# Fitting a minibinder to a Micromonosporaceae transcriptional repressor

The binder covers two helical stretches and the loop between them on its target, a transcriptional repressor from Micromonosporaceae. The helices expose nonpolar side chains beside acidic ones, and the loop presents an arginine and a histidine.

Target sequence: MTRTVTRRETAFDPAARAVWAWTKLDAIGSRHTIARSLVIDILAAVDGHLSVTEIHERVAATRPEINLSTVHRTVTFLVEHGVAHVLPWPGEGRYGLNDHPHHHAVCDTCGSISEIDAETLSTAVSAAEESSGFTLGDAGVALFGRCPACRGETRH

The 63-residue starting binder: DPIRDRYEKALPKVEEKAGDDPEYVLDFKLLFEYLYPKIKANPGSPALRMQFLMMIDWGVNGN

The two are predicted to dock like this:
Amino acid sequence: MTRTVTRRETAFDPAARAVWAWTKLDAIGSRHTIARSLVIDILAAVDGHLSVTEIHERVAATRPEINLSTVHRTVTFLVEHGVAHVLPWPGEGRYGLNDHPHHHAVCDTCGSISEIDAETLSTAVSAAEESSGFTLGDAGVALFGRCPACRGETRH
Amino acid sequence: DPIRDRYEKALPKVEEKAGDDPEYVLDFKLLFEYLYPKIKANPGSPALRMQFLMMIDWGVNGN
Repeated sequence: MTRTVTRRETAFDPAARAVWAWTKLDAIGSRHTIARSLVIDILAAVDGHLSVTEIHERVAATRPEINLSTVHRTVTFLVEHGVAHVLPWPGEGRYGLNDHPHHHAVCDTCGSISEIDAETLSTAVSAAEESSGFTLGDAGVALFGRCPACRGETRH
Repeated sequence: DPIRDRYEKALPKVEEKAGDDPEYVLDFKLLFEYLYPKIKANPGSPALRMQFLMMIDWGVNGN
């Protein structure tokens, strides 16, 4: 079945994603620190989203002295300045970079997350904005459902 | 080694920019030690070169 042919067919480049993030931070005069560099690179290298705990585990592999609270402040800073977004559901919030417009499908059962290119939902998002009067999707829209692993599994 | 040479040329300017902030220089040195091996592993990466130049610019000019 080749229904969903393309979500991420090309050029995943962690270094380019990190450059995008630093371009945003330099525009606001942000200080370069090792904690910010590690968190940005970790998020840039992952095709998805990570909790603060998961980010900290990866930071600690390089810099064990950087504690969980430093990582939490760092991702909060990134979200405040539009470099990252948080998906607060379910459980711990999960963070991803904003280097391209995208939305998320979240599995209600297992919590797995999949990206949806913003263009795929652009008409629906525009219609929702028109109907509600809200501006939507600055940090991405989350849609809740069931992932492939959770939805079709039975005695078939 | 042009990457290390560039770093070493920048360092006195970073020290001057730091003034009474010793962590400013420490941060710059730690960032170089973090970024340099990544560049050496992928010397043809334009994005890594850009990250390095952005680090140098921040260190010398501040933000």

The binder meets this surface mainly through its second and third helices. Every structure and outcome here is computed rather than measured, so treat each as a plausible guess. Each candidate is built on and compared with the working design, the best one so far.

## The third helix and the chain's end

Binder M54 rests against target W22 and T23. What does M54I do?

Predicted affinity is far lower, and the candidate cannot be placed reliably on the target. Isoleucine is also nonpolar, but it branches next to the backbone and probably cannot match methionine's flexible reach.

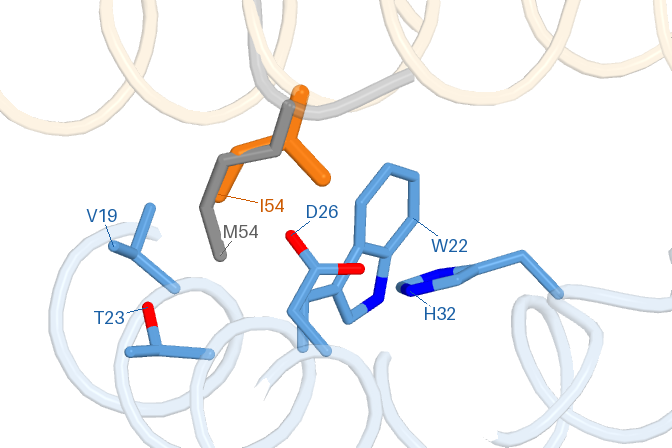
M54I, with the old side chain in gray, the new one in orange, and target V19, W22, T23, D26 and H32 in blue. Here and below, any dashes link polar atoms that lie close in one sampled model; a bond that most other predictions lack is treated as absent in the text.

Binder A47 lies against target A15 and A16. How does A47I fare?

The substitution is predicted to be very harmful, leaving no convincing bound arrangement. Alanine facing alanines suggests a close approach between helices, with little room for a larger side chain.

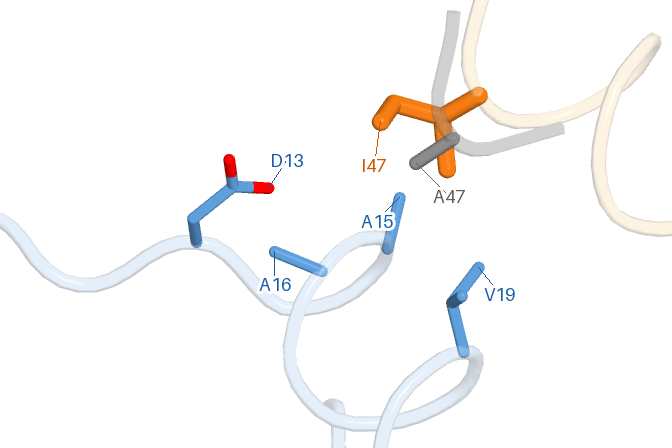
A47I beside target D13, A15, A16 and V19.

Binder Q51 only grazes target A15, A18, V19, W22 and D41. What follows from Q51K?

Predicted binding is much weaker, and no dependable complex emerges to explain why. A positive charge near target D41 is evidently not sufficient by itself.

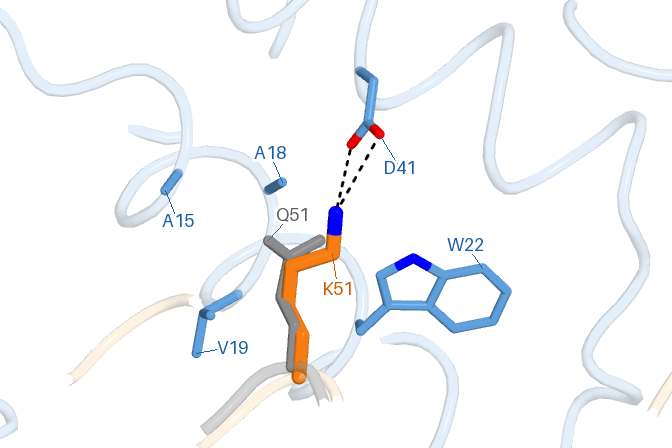
Q51K among target A15, A18, V19, W22 and D41.

Binder M50 contacts target V19, and the binder's terminal N63 contacts target G29. What happens with M50E/N63V?

Predicted affinity is higher, and both substitutions join the working design. Each new residue keeps the old one's partner. Glutamate may lay its carbon stem on target V19 with its charge in water, while valine may cover target G29 better, but neither can be credited alone.

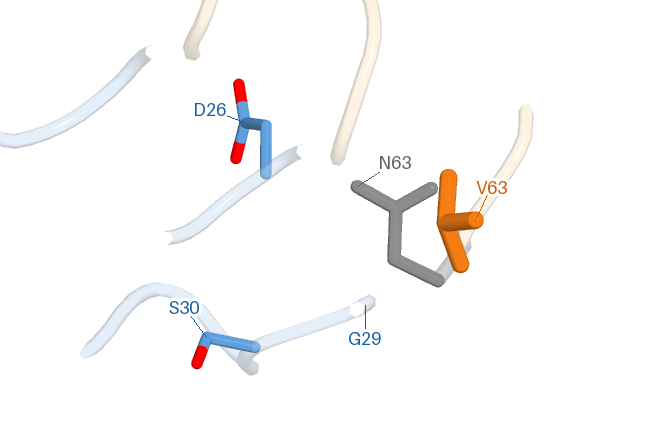
N63V near target D26, G29 and S30.

## The target's loop and neighboring helices

Binder D27 forms a salt bridge with target R31. What is the effect of D27K?

This is predicted to be severely harmful, with no trustworthy placement of the binder. The likely cause is that an attraction to the target's arginine becomes a repulsion.

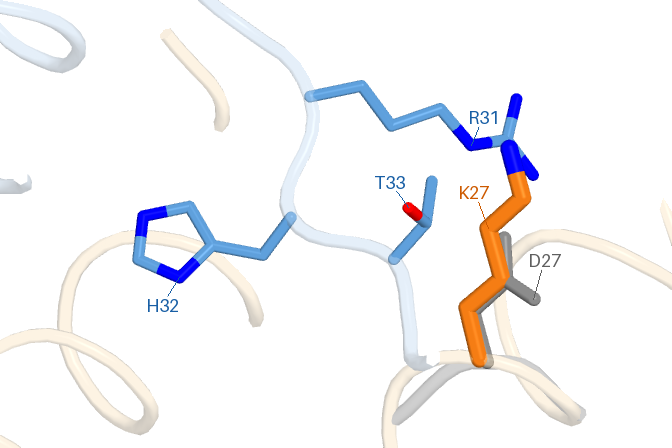
D27K, laid onto the earlier design's pose, with target R31, H32 and T33.

Binder L30 brushes target I34 and R63, while binder M54 sits on target W22 and T23. How does L30Y/M54Y compare?

Predicted binding is far weaker, and the bound geometry is uncertain. A rigid ring may fit poorly in methionine's place, although either tyrosine could be responsible.

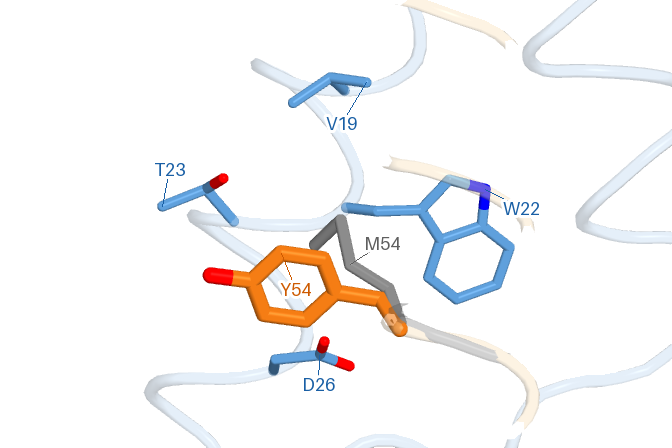
M54Y, laid onto the earlier design's pose, with target V19, W22, T23 and D26.

Binder L31 nestles against target H32, T33 and I34, and binder W58 covers target R31 and H32. What comes of L31T/W58L?

The candidate has much lower predicted affinity and no well-defined position on the target. Both substitutions shrink side chains around target H32, which plausibly leaves the loop poorly covered.

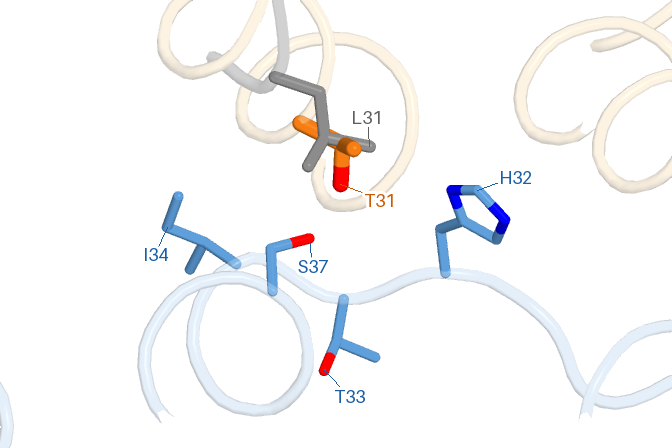
L31T with target H32, T33, I34 and S37.

## The face along target V19 and W22

Binder Q51 lightly touches target A18, V19, W22 and D41, and binder M54 meets target W22 and T23. What does Q51W/M54L bring?

Predicted binding is weaker. Binder W51 now presses on all four of glutamine's neighbors, and binder D27 gains contact with target T33, but binder L54 trades target W22 and T23 for V19. Losing methionine's contacts may outweigh the additions, though the pair does not isolate that effect.

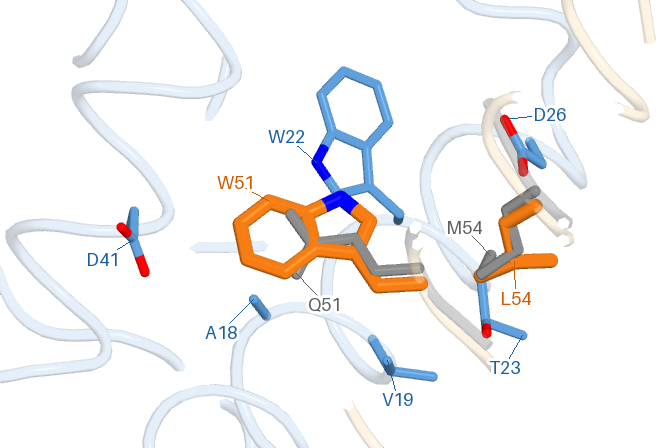
Q51W/M54L with target A18, V19, W22, T23, D26 and D41.

Binder E50 leans on target V19, next to binder Q51 and its faint contacts around target W22. What about E50W/Q51I?

The pair is predicted to be highly harmful and yields no reliable complex. Without contacts to inspect, the cause stays open, but extra nonpolar bulk is no guarantee of fit on this face.

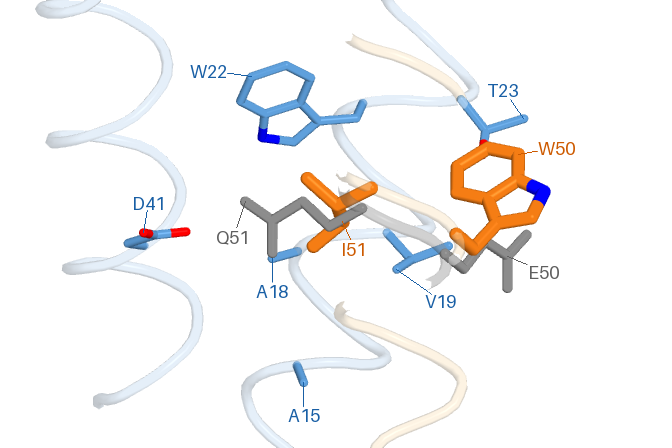
E50W/Q51I with target A15, A18, V19, W22, T23 and D41.

Binder A47 adjoins target A15 and A16, and binder W58 lies over target R31 and H32. Where does A47E/W58F lead?

Predicted affinity is far lower, with no credible docking. Glutamate could crowd alanine's site, as suspected for isoleucine, and bring a like charge toward target D13. Phenylalanine may also cover less of the loop.

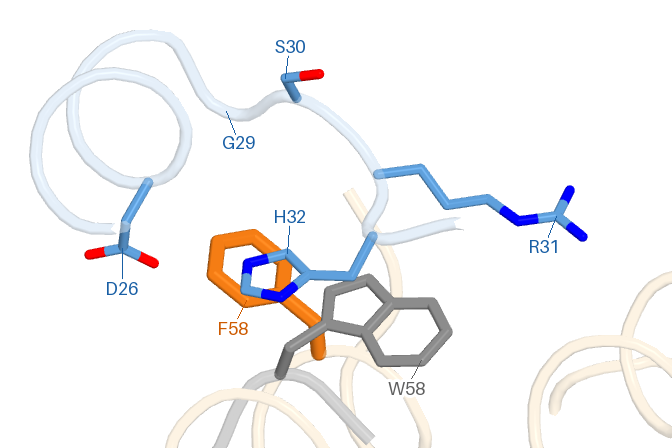
W58F with target D26, G29, S30, R31 and H32.

## Around target D41 and W22

Binder L31 touches target H32, T33 and I34. Binder Y34 lies along target I34, S37, L38 and D41, hydrogen-bonding to the aspartate. How does L31M/Y34K perform?

Predicted binding is about unchanged, so the working design stays. Binder M31 contacts target H32, I34 and S37. Binder K34 touches target S37 and L38, hydrogen-bonds to that serine and forms a salt bridge with target D41. Elsewhere, binder D27 gains target T33 and binder W58 loses target R31. The new polar bonds may offset lost packing.

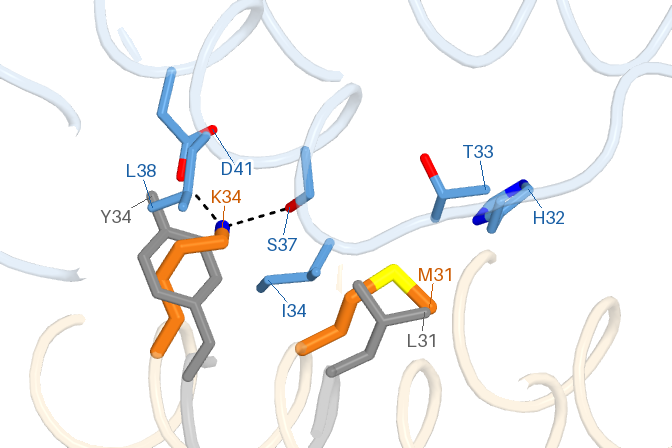
L31M/Y34K with target H32, T33, I34, S37, L38 and D41.

Binder Q51 still just skims target A18, V19, W22 and D41. What does Q51R do?

The substitution is predicted to be helpful and is carried forward. Binder R51 settles against target W22, although binder K38 loses its salt bridge to target D41. Since lysine carries the same charge and fares far worse, arginine's reach and flat end group probably suit the tryptophan ring.

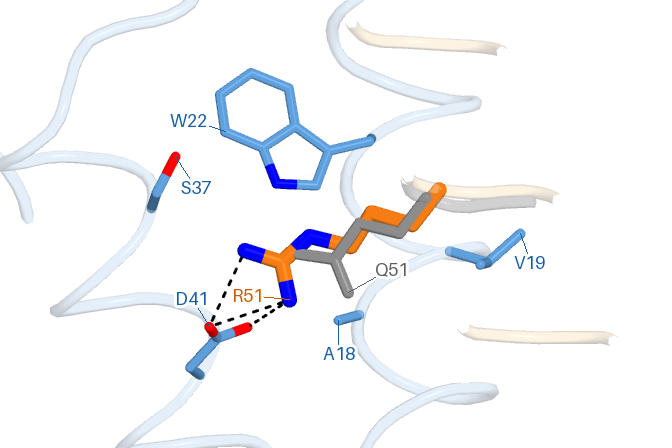
Q51R with target A18, V19, W22, S37 and D41.

Binder E23 has a backbone hydrogen bond with target R31, and binder R51 rests on target W22. What results from E23D/R51G?

Predicted binding is much weaker, and the binder's placement becomes unreliable. Glycine removes the side chain that meets the tryptophan and may loosen the helix, though E23D could also contribute.

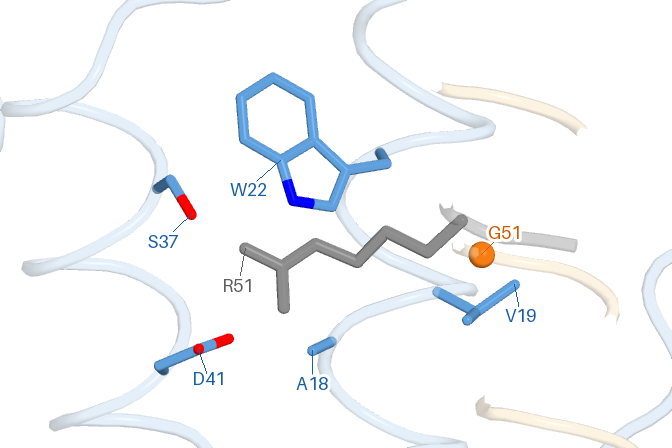
R51G with target A18, V19, W22, S37 and D41.

## The interface edges and the binder's second helix

Binder D21 forms a salt bridge with target R31, and binder L48 touches target A15. What is the effect of D21L/L48I?

The pair is predicted to be harmless, but brings no gain and is not kept. Binder I48 still meets target A15, while binder L21 has no consistent partner. The salt bridge from this binder loop appears dispensable, perhaps because water competes for it.

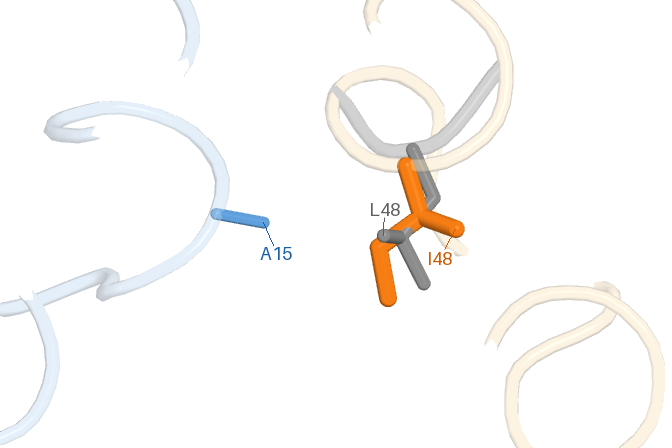
L48I beside target A15.

Binder S45 makes glancing contact with target A15, and binder W58 spans target R31 and H32. How does S45V/W58S fare?

Predicted affinity is lower. Binder V45 remains marginal, and binder S58 keeps only target H32. Binder Y24 gains target R31, and binder D27 and L31 gain target T33, while binder A47 loses target A16. These shifts probably cannot make up for the missing tryptophan ring.

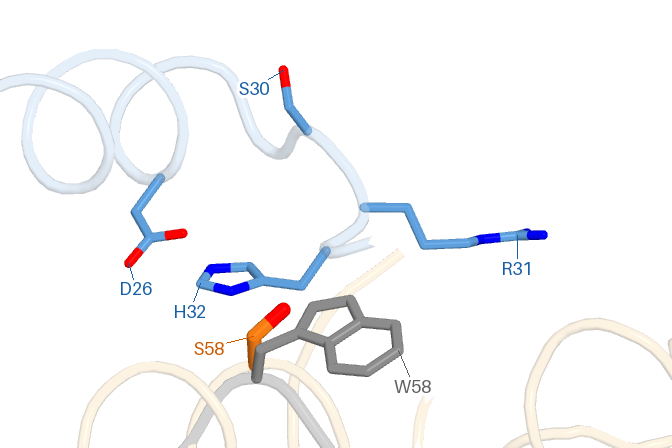
W58S with target D26, S30, R31 and H32.

Binder Y24 scarcely reaches target R31, with which binder D27 forms a salt bridge. What happens with Y24R/D27E?

Predicted binding is stronger, and this becomes the working design. Binder E27 gives up the salt bridge to lie against target T33 and hydrogen-bond to the backbone of target I34. Binder L30 gains packing against target I34, and binder L31 against target T33. Glutamate's extra length may seat the helix better, though the substitutions are not tested separately. Binder R24 sits near the like charge of target R31, a contact that does not explain the gain.

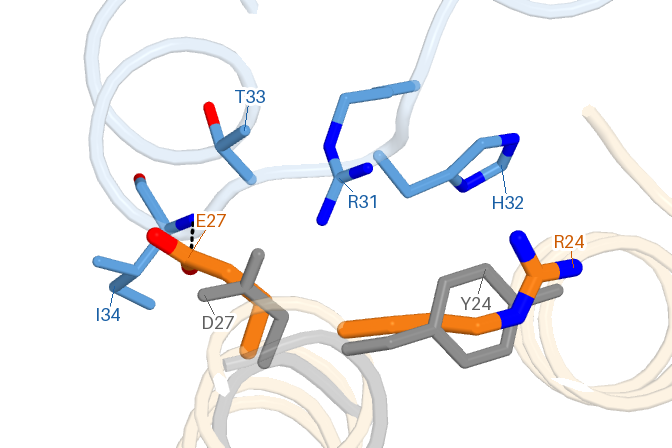
Y24R/D27E with target R31, H32, T33 and I34.

Binder Y34 covers target I34, S37, L38 and D41, with a hydrogen bond to the aspartate, and binder V63 meets target G29. What does Y34W/V63N do?

Predicted affinity is about the same, and neither substitution is kept. Binder W34 covers the same residues without the hydrogen bond, binder N63 only brushes target G29 and R31, and binder K38 regains its salt bridge with target D41. The gains and losses may cancel.

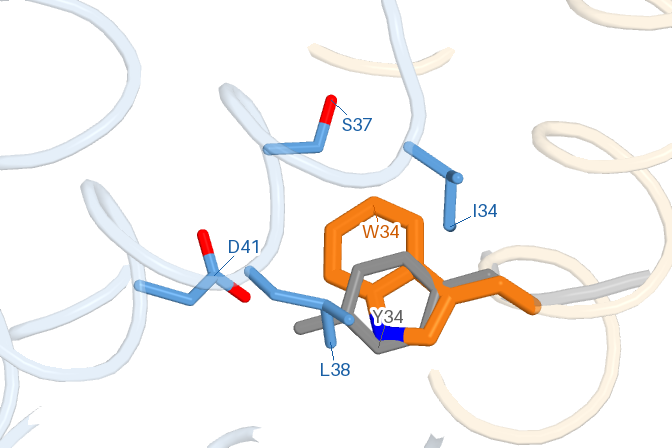
Y34W with target I34, S37, L38 and D41.

## The whole interface

The best design carries Y24R/D27E/M50E/Q51R/N63V. Its predicted binding is far stronger than the starting binder's, and its interface is modelled with confidence.

Its sequence: DPIRDRYEKALPKVEEKAGDDPERVLEFKLLFEYLYPKIKANPGSPALRERFLMMIDWGVNGV

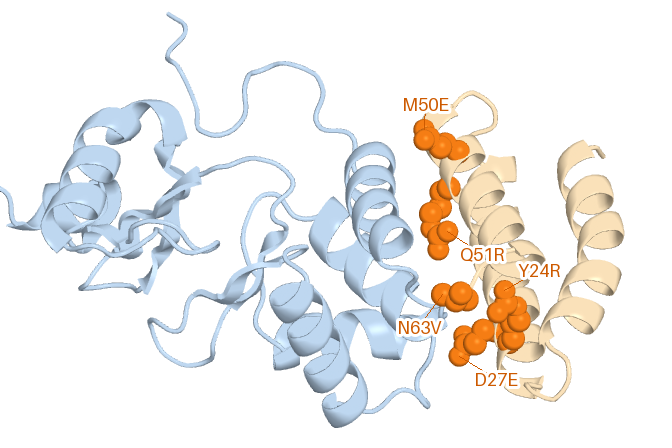
The final complex, with the target in pale blue, the binder in pale orange and the side chains that differ from the start as orange spheres.

On the binder's third helix, the predictions favor a small alanine at position 47 against target A15 and A16, and a flexible methionine at 54 against target W22 and T23. They favor arginine at binder position 51, which in the final complex lies on target W22 and hydrogen-bonds to target H32 and S37. Binder W58 seems worth keeping over the target's loop, and binder E50 and V63 are favored together, though all three are tested only in paired substitutions.

On the binder's second helix, the predictions favor E27 reaching the target's backbone, accompanied by R24, with nonpolar L30 and L31 around target I34. Binder position 34 appears to accept an aromatic ring or a lysine reaching target D41. The predictions argue against enlarging binder A47, putting isoleucine at binder position 54, or placing lysine at binder position 27 or 51.